Designing a nanobody against an excisionase family protein

A phenylalanine sits on one of the target's helices, in a patch of leucines and isoleucines bordered by charged side chains. The target is an excisionase family DNA binding domain-containing protein from Coriobacteriales, possibly just one domain of it. Every structure and outcome here is computed, and nothing has been measured.

Target sequence: MDDTSTEHLLLTTRQAARYIGIGDEKVRELTEQKHNPLPVIYLPNARYPYYTKELIDKYFMSLAVPKIGEKNG

Starting nanobody: QVQLQESGGGLVQAGGSLRLSCAASGSKFSSAFTGWYRQAPGKEREFVAGIYIRGRAVYADSVKGRFTISRDNAKNTVYLQMNSLKPEDTAVYYCAVIEIGYDSFSGTLVGIKGYWGQGTQVTVSS

This is the structural model for those sequences.
Amino acid sequence: MDDTSTEHLLLTTRQAARYIGIGDEKVRELTEQKHNPLPVIYLPNARYPYYTKELIDKYFMSLAVPKIGEKNG
Amino acid sequence: QVQLQESGGGLVQAGGSLRLSCAASGSKFSSAFTGWYRQAPGKEREFVAGIYIRGRAVYADSVKGRFTISRDNAKNTVYLQMNSLKPEDTAVYYCAVIEIGYDSFSGTLVGIKGYWGQGTQVTVSS
């Protein structure tokens, strides 16, 4: 099962890093940060977090807020 | 420091096409995600399309099949090809670039830095 078969496919930290195009440690840092952490899923008895493409996409889609629109109409 | 320049907006008839460009300038361009957003008068800003550094694209449902986002890393430029334009696509289109920090030595740096352009107007007449 590849990580593209469903919108709810769970990704490990390494798979999430590959999806975004950054290092594993950066994904961990985003997940563990106090402000605006990357959302995760913890399964029962799991020692490590899981991600979904939807959670990752929504996270990055929400981070970019244009600054130039001081007066947005 | 990254600066963004949008271009390619204008007035076009419904059914027409436009190609927006977002050129980034700066010493190093290492964005994790680049996105196009739009805001019409009286409406909230909404996501249009985005592209990860390795080329994977994400689209809002309202533009799937009509818009294509692409990236030219050699030119530090992201493009939005907009086909089959509708009056509902009328908005100011903004480009945004997201960087993720590299400084793991401090343990306190979670460097999400957003850089935004000034916007380009797209007007689609019926």

Residues are numbered sequentially along each chain, without an antibody numbering scheme. That phenylalanine is the target's Phe60, and all three of the nanobody's binding loops reach it: CDR1 through Phe33, CDR2 through Tyr52 and CDR3 through Ile98. Each candidate mutates the nanobody and is compared with the parent sequence, the best design up to that point.

The first candidate combines Phe33Leu, Tyr52Ile and Ile112Val, and predicted binding is weaker. In the parent, Phe33 rests on the target's Phe60, while Ile112 meets its Leu30, Tyr59 and Leu63. Tyr52 lies against the target's Tyr19, Ile20, Ile56, Asp57 and Phe60, and hydrogen bonds to Asp57. Every replacement is smaller, so lost packing is plausible, but the complex cannot be placed reliably.

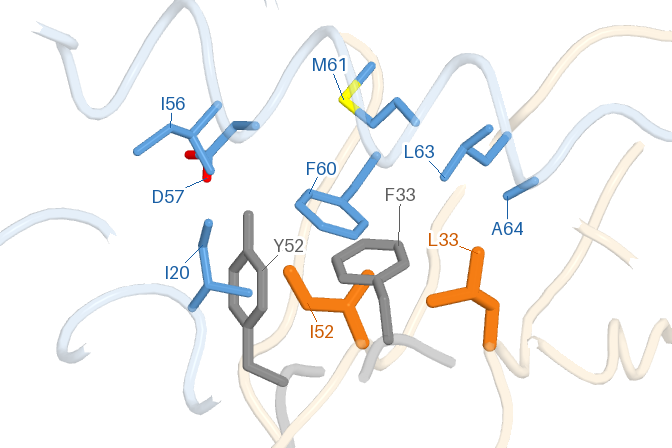
Tyr52Ile and Phe33Leu near the target's Ile20, Asp57 and Phe60, with old side chains gray, new ones orange and target residues blue. Here and below, any dashes link polar atoms that lie close in one sampled model; the text counts only contacts that most of the models share.

Phe33Ser with Val58Phe also weakens predicted binding. Serine removes the ring that meets the target's Phe60, while phenylalanine adds bulk where CDR2's Val58 touches the target's Asp57 and Met61. With no dependable structure, the two effects cannot be separated.

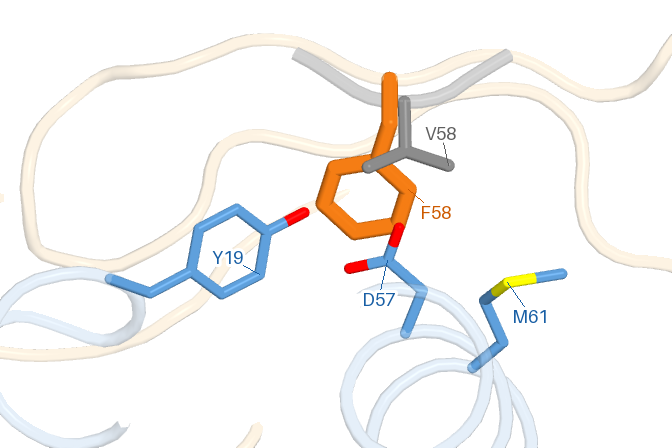
Val58Phe, laid onto the earlier design's pose, with the target's Tyr19, Asp57 and Met61.

With Phe33Leu, Val58Glu and Ser104Arg, predicted binding falls below the parent's. Glutamate would bring a negative charge near the target's Asp57, and position 33 again loses its ring. Ser104, in CDR3, has no steady contact to lose. The new arrangement is uncertain, so these remain possible explanations.

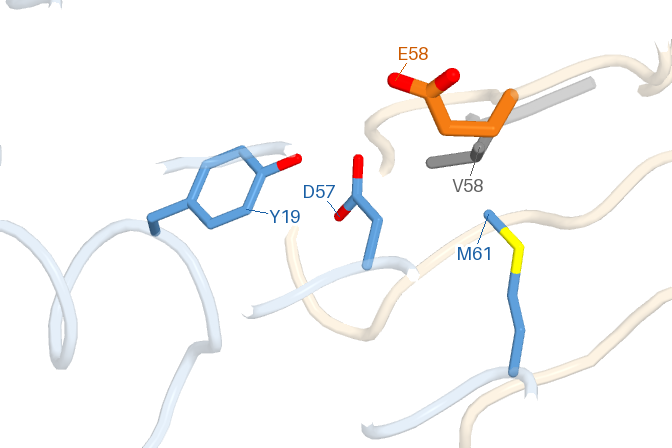
Val58Glu with the target's Tyr19, Asp57 and Met61.

Arg56Met leaves predicted binding about the same. Both side chains lie against the target's Tyr19, suggesting that this CDR2 contact needs no positive charge. The parent keeps its arginine.

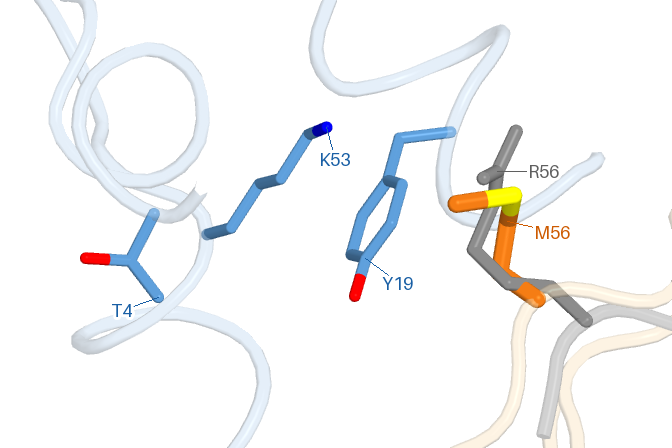
Arg56Met with the target's Thr4, Tyr19 and Lys53.

Pairing Tyr52Ile with Arg56Ile gives weaker predicted binding. No reliable complex emerges. Since position 56 tolerates methionine, suspicion leans toward the loss of Tyr52's ring and hydroxyl, although a branched isoleucine at 56 could bring its own problems.

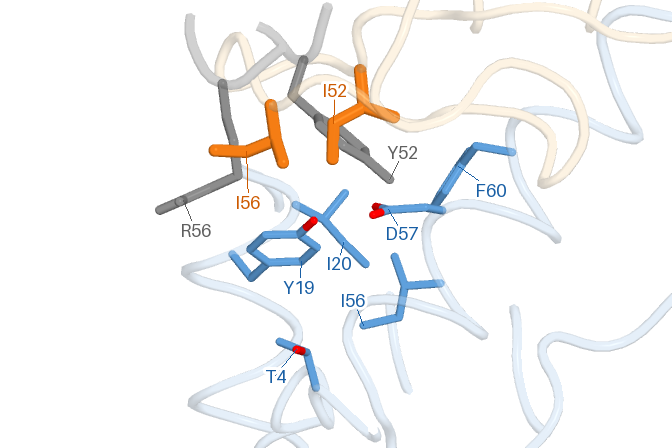
Tyr52Ile and Arg56Ile near the target's Tyr19, Ile20, Asp57 and Phe60.

For Tyr52Arg alone, predicted binding is weaker. Arginine could in principle pair with the target's Asp57, yet the model finds no convincing fit. A flexible, charged chain is probably a poor substitute for a ring among the target's Ile20, Ile56 and Phe60.

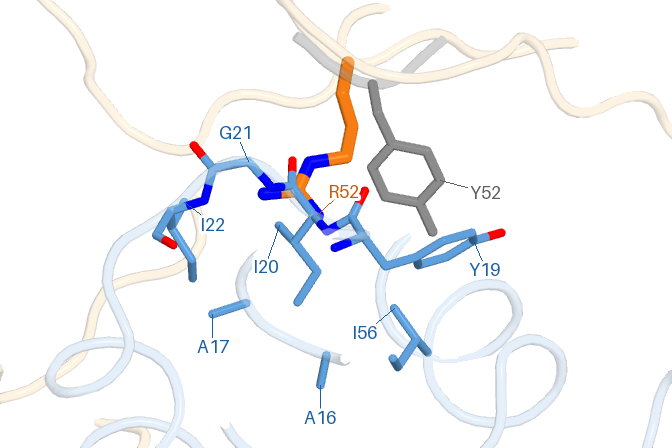
Tyr52Arg, laid onto the earlier design's pose, near the target's Tyr19, Ile20 and Ile56.

Leu109Lys makes predicted binding stronger. At this CDR3 position, both leucine and lysine only graze the target's Glu29, but neighboring Val110 now leans on Glu29 and forms a backbone hydrogen bond to it. Opposite charges may draw the loop closer, though no salt bridge appears. Lys109 joins the parent sequence.

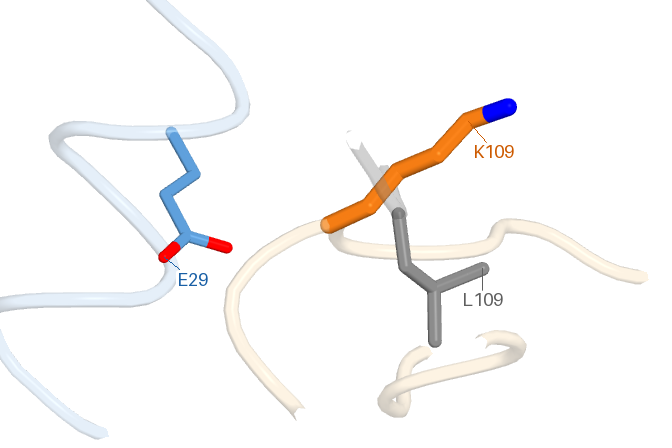
Leu109Lys with the target's Glu29.

Next come Tyr52Ile, Ile100Leu and Gly114His, and predicted binding is much weaker. In CDR3, Ile100 touches the target's Phe60 and Gly114 makes no steady contact. The variant has no trustworthy structure. Losing Tyr52 could be enough, which leaves the other mutations hard to judge.

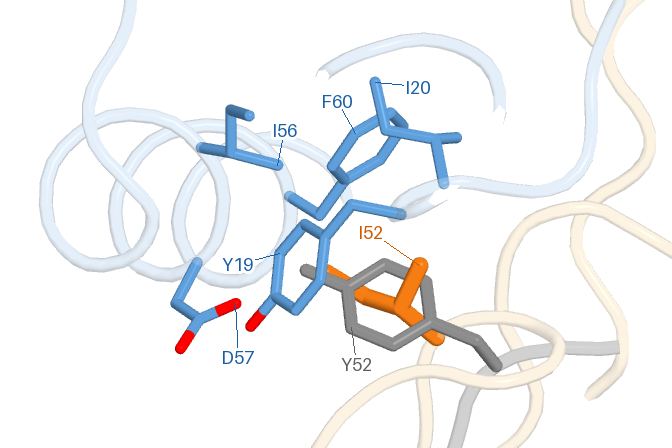
Tyr52Ile with the target's Tyr19, Ile20, Ile56, Asp57 and Phe60.

Arg56Asn strengthens predicted binding. Asparagine keeps the contact with the target's Tyr19 and adds a hydrogen bond to its backbone. Methionine's side chain cannot donate such a bond, which may be why it only matched arginine. The nanobody's Val110 loses its hydrogen bond to the target's Glu29, but Asn56 is carried forward.

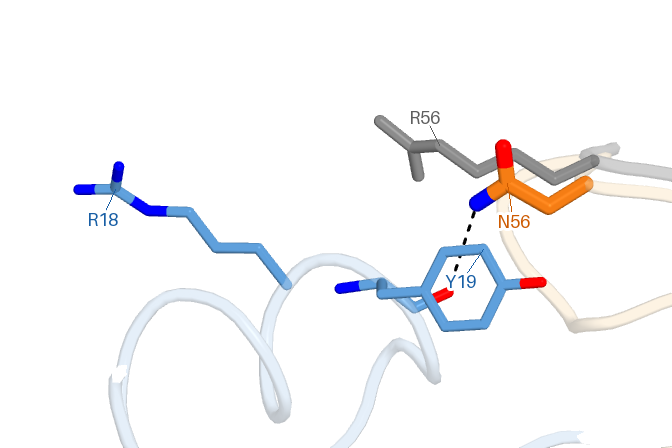
Arg56Asn with the target's Arg18 and Tyr19.

Ser30Asp, Ala32Val and Ser104Tyr together make no real difference to predicted binding. In CDR1, valine settles against the target's Ile22 and Phe60, which alanine only brushes. Neither Asp30 nor Tyr104 finds a steady partner, and the nanobody's Ile100 loses its packing against the target's Lys26. Gains and losses may cancel, and none of these mutations is kept.

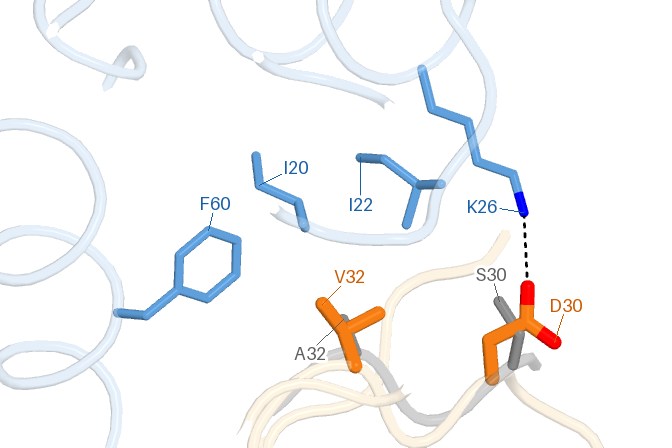
Ala32Val and Ser30Asp with the target's Ile20, Ile22, Lys26 and Phe60.

Predicted binding is much weaker with Tyr52His. Histidine is aromatic, but smaller and more polar, and it may neither fill the space beside the target's Ile20 and Phe60 nor reach its Asp57. The modelled complex is too uncertain to tell.

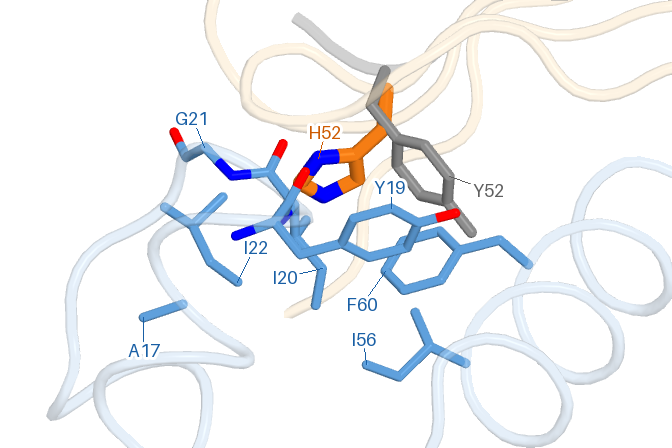
Tyr52His, laid onto the earlier design's pose, near the target's Tyr19, Ile20, Ile56 and Phe60.

Val58Thr has little effect on predicted binding. Threonine keeps valine's shape and its contact with the target's Asp57, and adds a hydrogen bond to that residue. The bond may merely replace one made with water. Val58 stays in the parent.

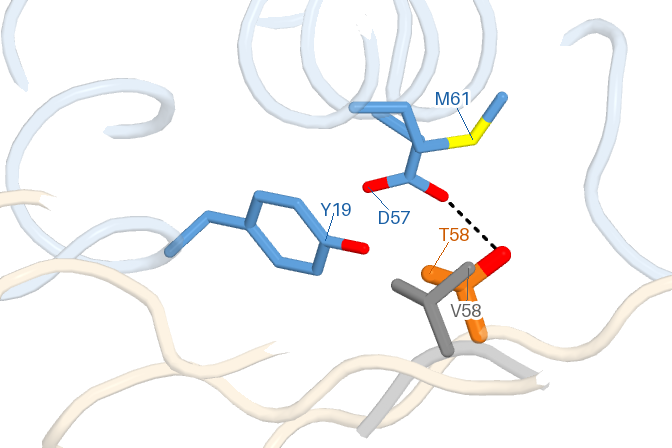
Val58Thr with the target's Tyr19, Asp57 and Met61.

The candidate with Tyr52Met and Ile112Trp has far weaker predicted binding. Methionine lacks tyrosine's ring and hydroxyl, while tryptophan might crowd the target's Leu30 and Leu63, where Ile112 sits. Either could explain why no credible complex forms in the model.

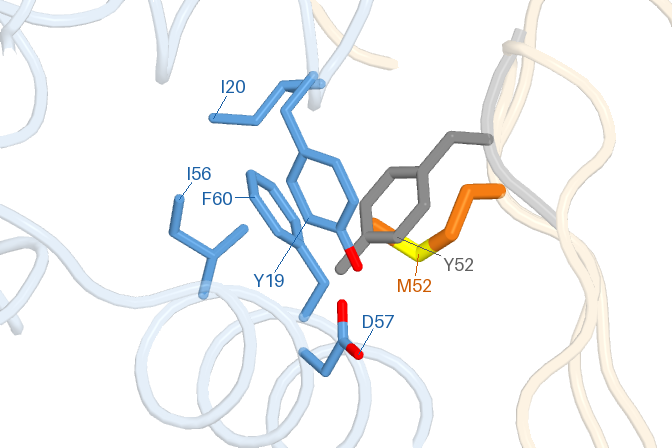
Tyr52Met with the target's Tyr19, Ile20, Ile56, Asp57 and Phe60.

Tyr52Phe, Ala96Phe and Ile98Leu weaken predicted binding sharply. Phe52 keeps most of tyrosine's packing but loses the target's Asp57, hydrogen bond included. In CDR3, Phe96 extends alanine's contact with the target's Ala64 to Leu63, while Leu98 holds the target's Phe60 and Leu63 but lets go of Ala64. The hydroxyl looks important, although the CDR3 changes could also be responsible.

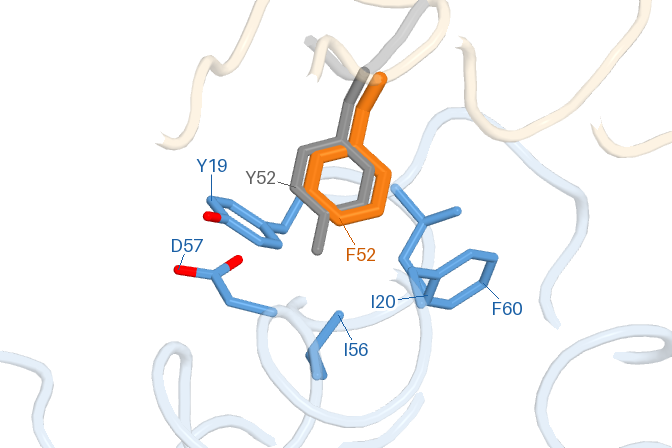
Tyr52Phe with the target's Tyr19, Ile20, Ile56, Asp57 and Phe60.

Under Phe33Ile, Tyr52Lys and Ala96Phe, predicted binding is again much weaker. The rings at 33 and 52 both leave the target's Phe60, and a charge enters largely hydrophobic surroundings. The resulting structure is too doubtful to single out a cause.

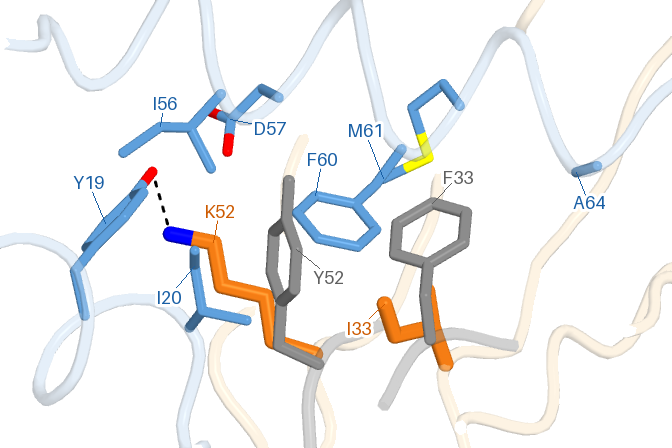
Tyr52Lys and Phe33Ile near the target's Ile20, Asp57, Phe60 and Met61.

Combining Tyr52His, Ile53Tyr and Ile98Met leaves predicted binding far weaker. In the parent, Ile53 rests on the target's Gly21, and Ile98 on its Phe60, Leu63 and Ala64. Their replacements cannot be placed with confidence, and His52 alone already causes a large predicted loss.

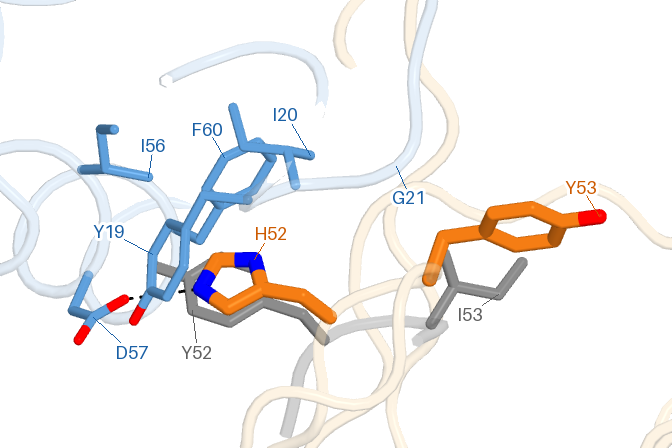
Tyr52His and Ile53Tyr near the target's Tyr19, Ile20, Gly21 and Phe60.

Val58Phe with Gly114Ala yields stronger predicted binding. Valine in this parent touches only the target's Asp57, whereas phenylalanine also reaches Met61, whose flexible sulfur-bearing chain suits a ring. Ala114 brushes the target's Ala64. The nanobody's Tyr52 and Arg54 gain hydrogen bonds to the backbone of the target's Ile56 and Ile20, respectively, though some packing on its Gly21 and Ile22 is lost. Both mutations are kept, with the credit undivided. In hindsight, Phe33Ser looks the likelier problem in the earlier Val58Phe candidate.

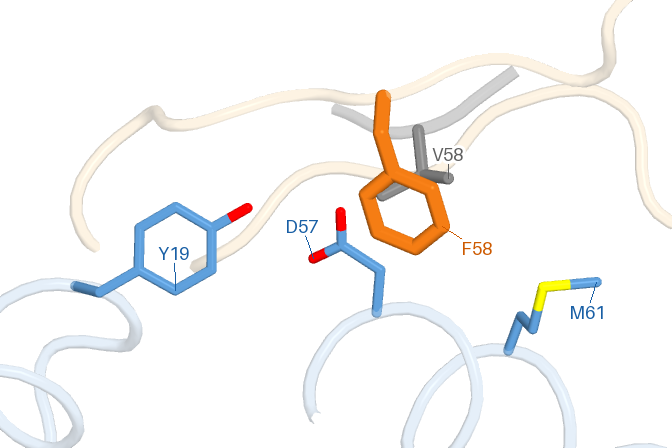
Val58Phe with the target's Tyr19, Asp57 and Met61.

After Ile100Gln, predicted binding is much weaker. Isoleucine lies against the target's Lys26 and Phe60, with a backbone hydrogen bond to Lys26. Glutamine hydrogen bonds to Lys26 but gives up that packing. The nanobody's Val110 also leaves the target's Glu29 and Leu30, and framework Tyr37 leaves its Val65. Ile100 appears to be a hydrophobic anchor for CDR3.

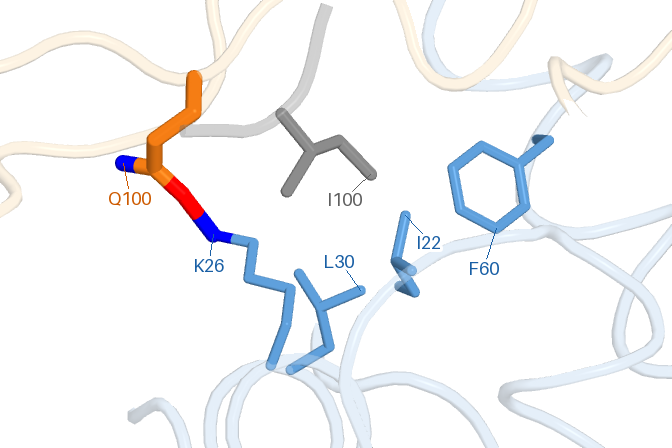
Ile100Gln with the target's Ile22, Lys26, Leu30 and Phe60.

With Ala32Val, Tyr102Asp and Thr108Ser, predicted binding becomes stronger. Val32 again meets the target's Ile22 and Phe60. In CDR3, Asp102 turns tyrosine's packing on the target's Lys26 into a salt bridge, despite the like charge of its nearby Glu29. Position 108 shifts its light touch from the target's Glu29 to Gln33, and the nanobody's Lys109 now rests on Glu29, while Ile100 loses its hydrogen bond to the target's Lys26. The salt bridge is a plausible contributor, but no candidate isolates it. All three mutations are kept.

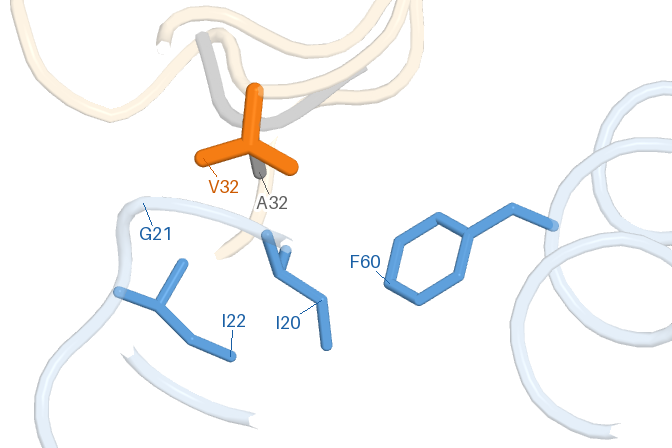
Ala32Val with the target's Ile20, Gly21, Ile22 and Phe60.

That candidate is the best overall, with a confidently modelled interface and much stronger predicted binding than the start. It carries Ala32Val, Arg56Asn, Val58Phe, Tyr102Asp, Thr108Ser, Leu109Lys and Gly114Ala.

Final nanobody: QVQLQESGGGLVQAGGSLRLSCAASGSKFSSVFTGWYRQAPGKEREFVAGIYIRGNAFYADSVKGRFTISRDNAKNTVYLQMNSLKPEDTAVYYCAVIEIGDDSFSGSKVGIKAYWGQGTQVTVSS

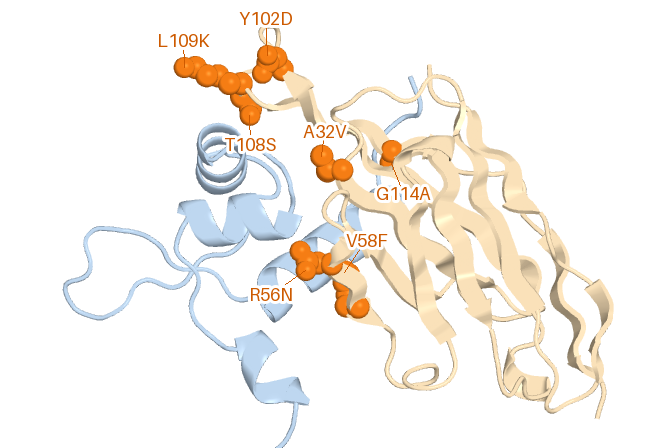
The whole final complex, with the target pale blue, the nanobody pale orange and side chains that differ from the start as orange spheres.

The predictions favor a hydrophobic cover over the target's Phe60, Leu30 and Leu63, supplied by the nanobody's Val32, Phe33, Ile98, Ile100 and Ile112. Above all they favor tyrosine at 52, with its ring against the target's Ile20 and Phe60 and its hydroxyl available to Asp57. Phe58 and framework Tyr37, Phe47 and Trp116 meet the target's Met61 and Ala64.

At the rim, the predictions favor a short hydrogen bond donor at 56 for the target's Tyr19 backbone, a positive side chain at 109 near its Glu29 and, more tentatively, a negative one at 102 facing its Lys26. They argue against replacing Tyr52 or making position 100 polar. Shrinking Phe33 also looks risky, though it was only tried alongside other mutations. Added hydrogen bonds seem most useful when the packing around them survives.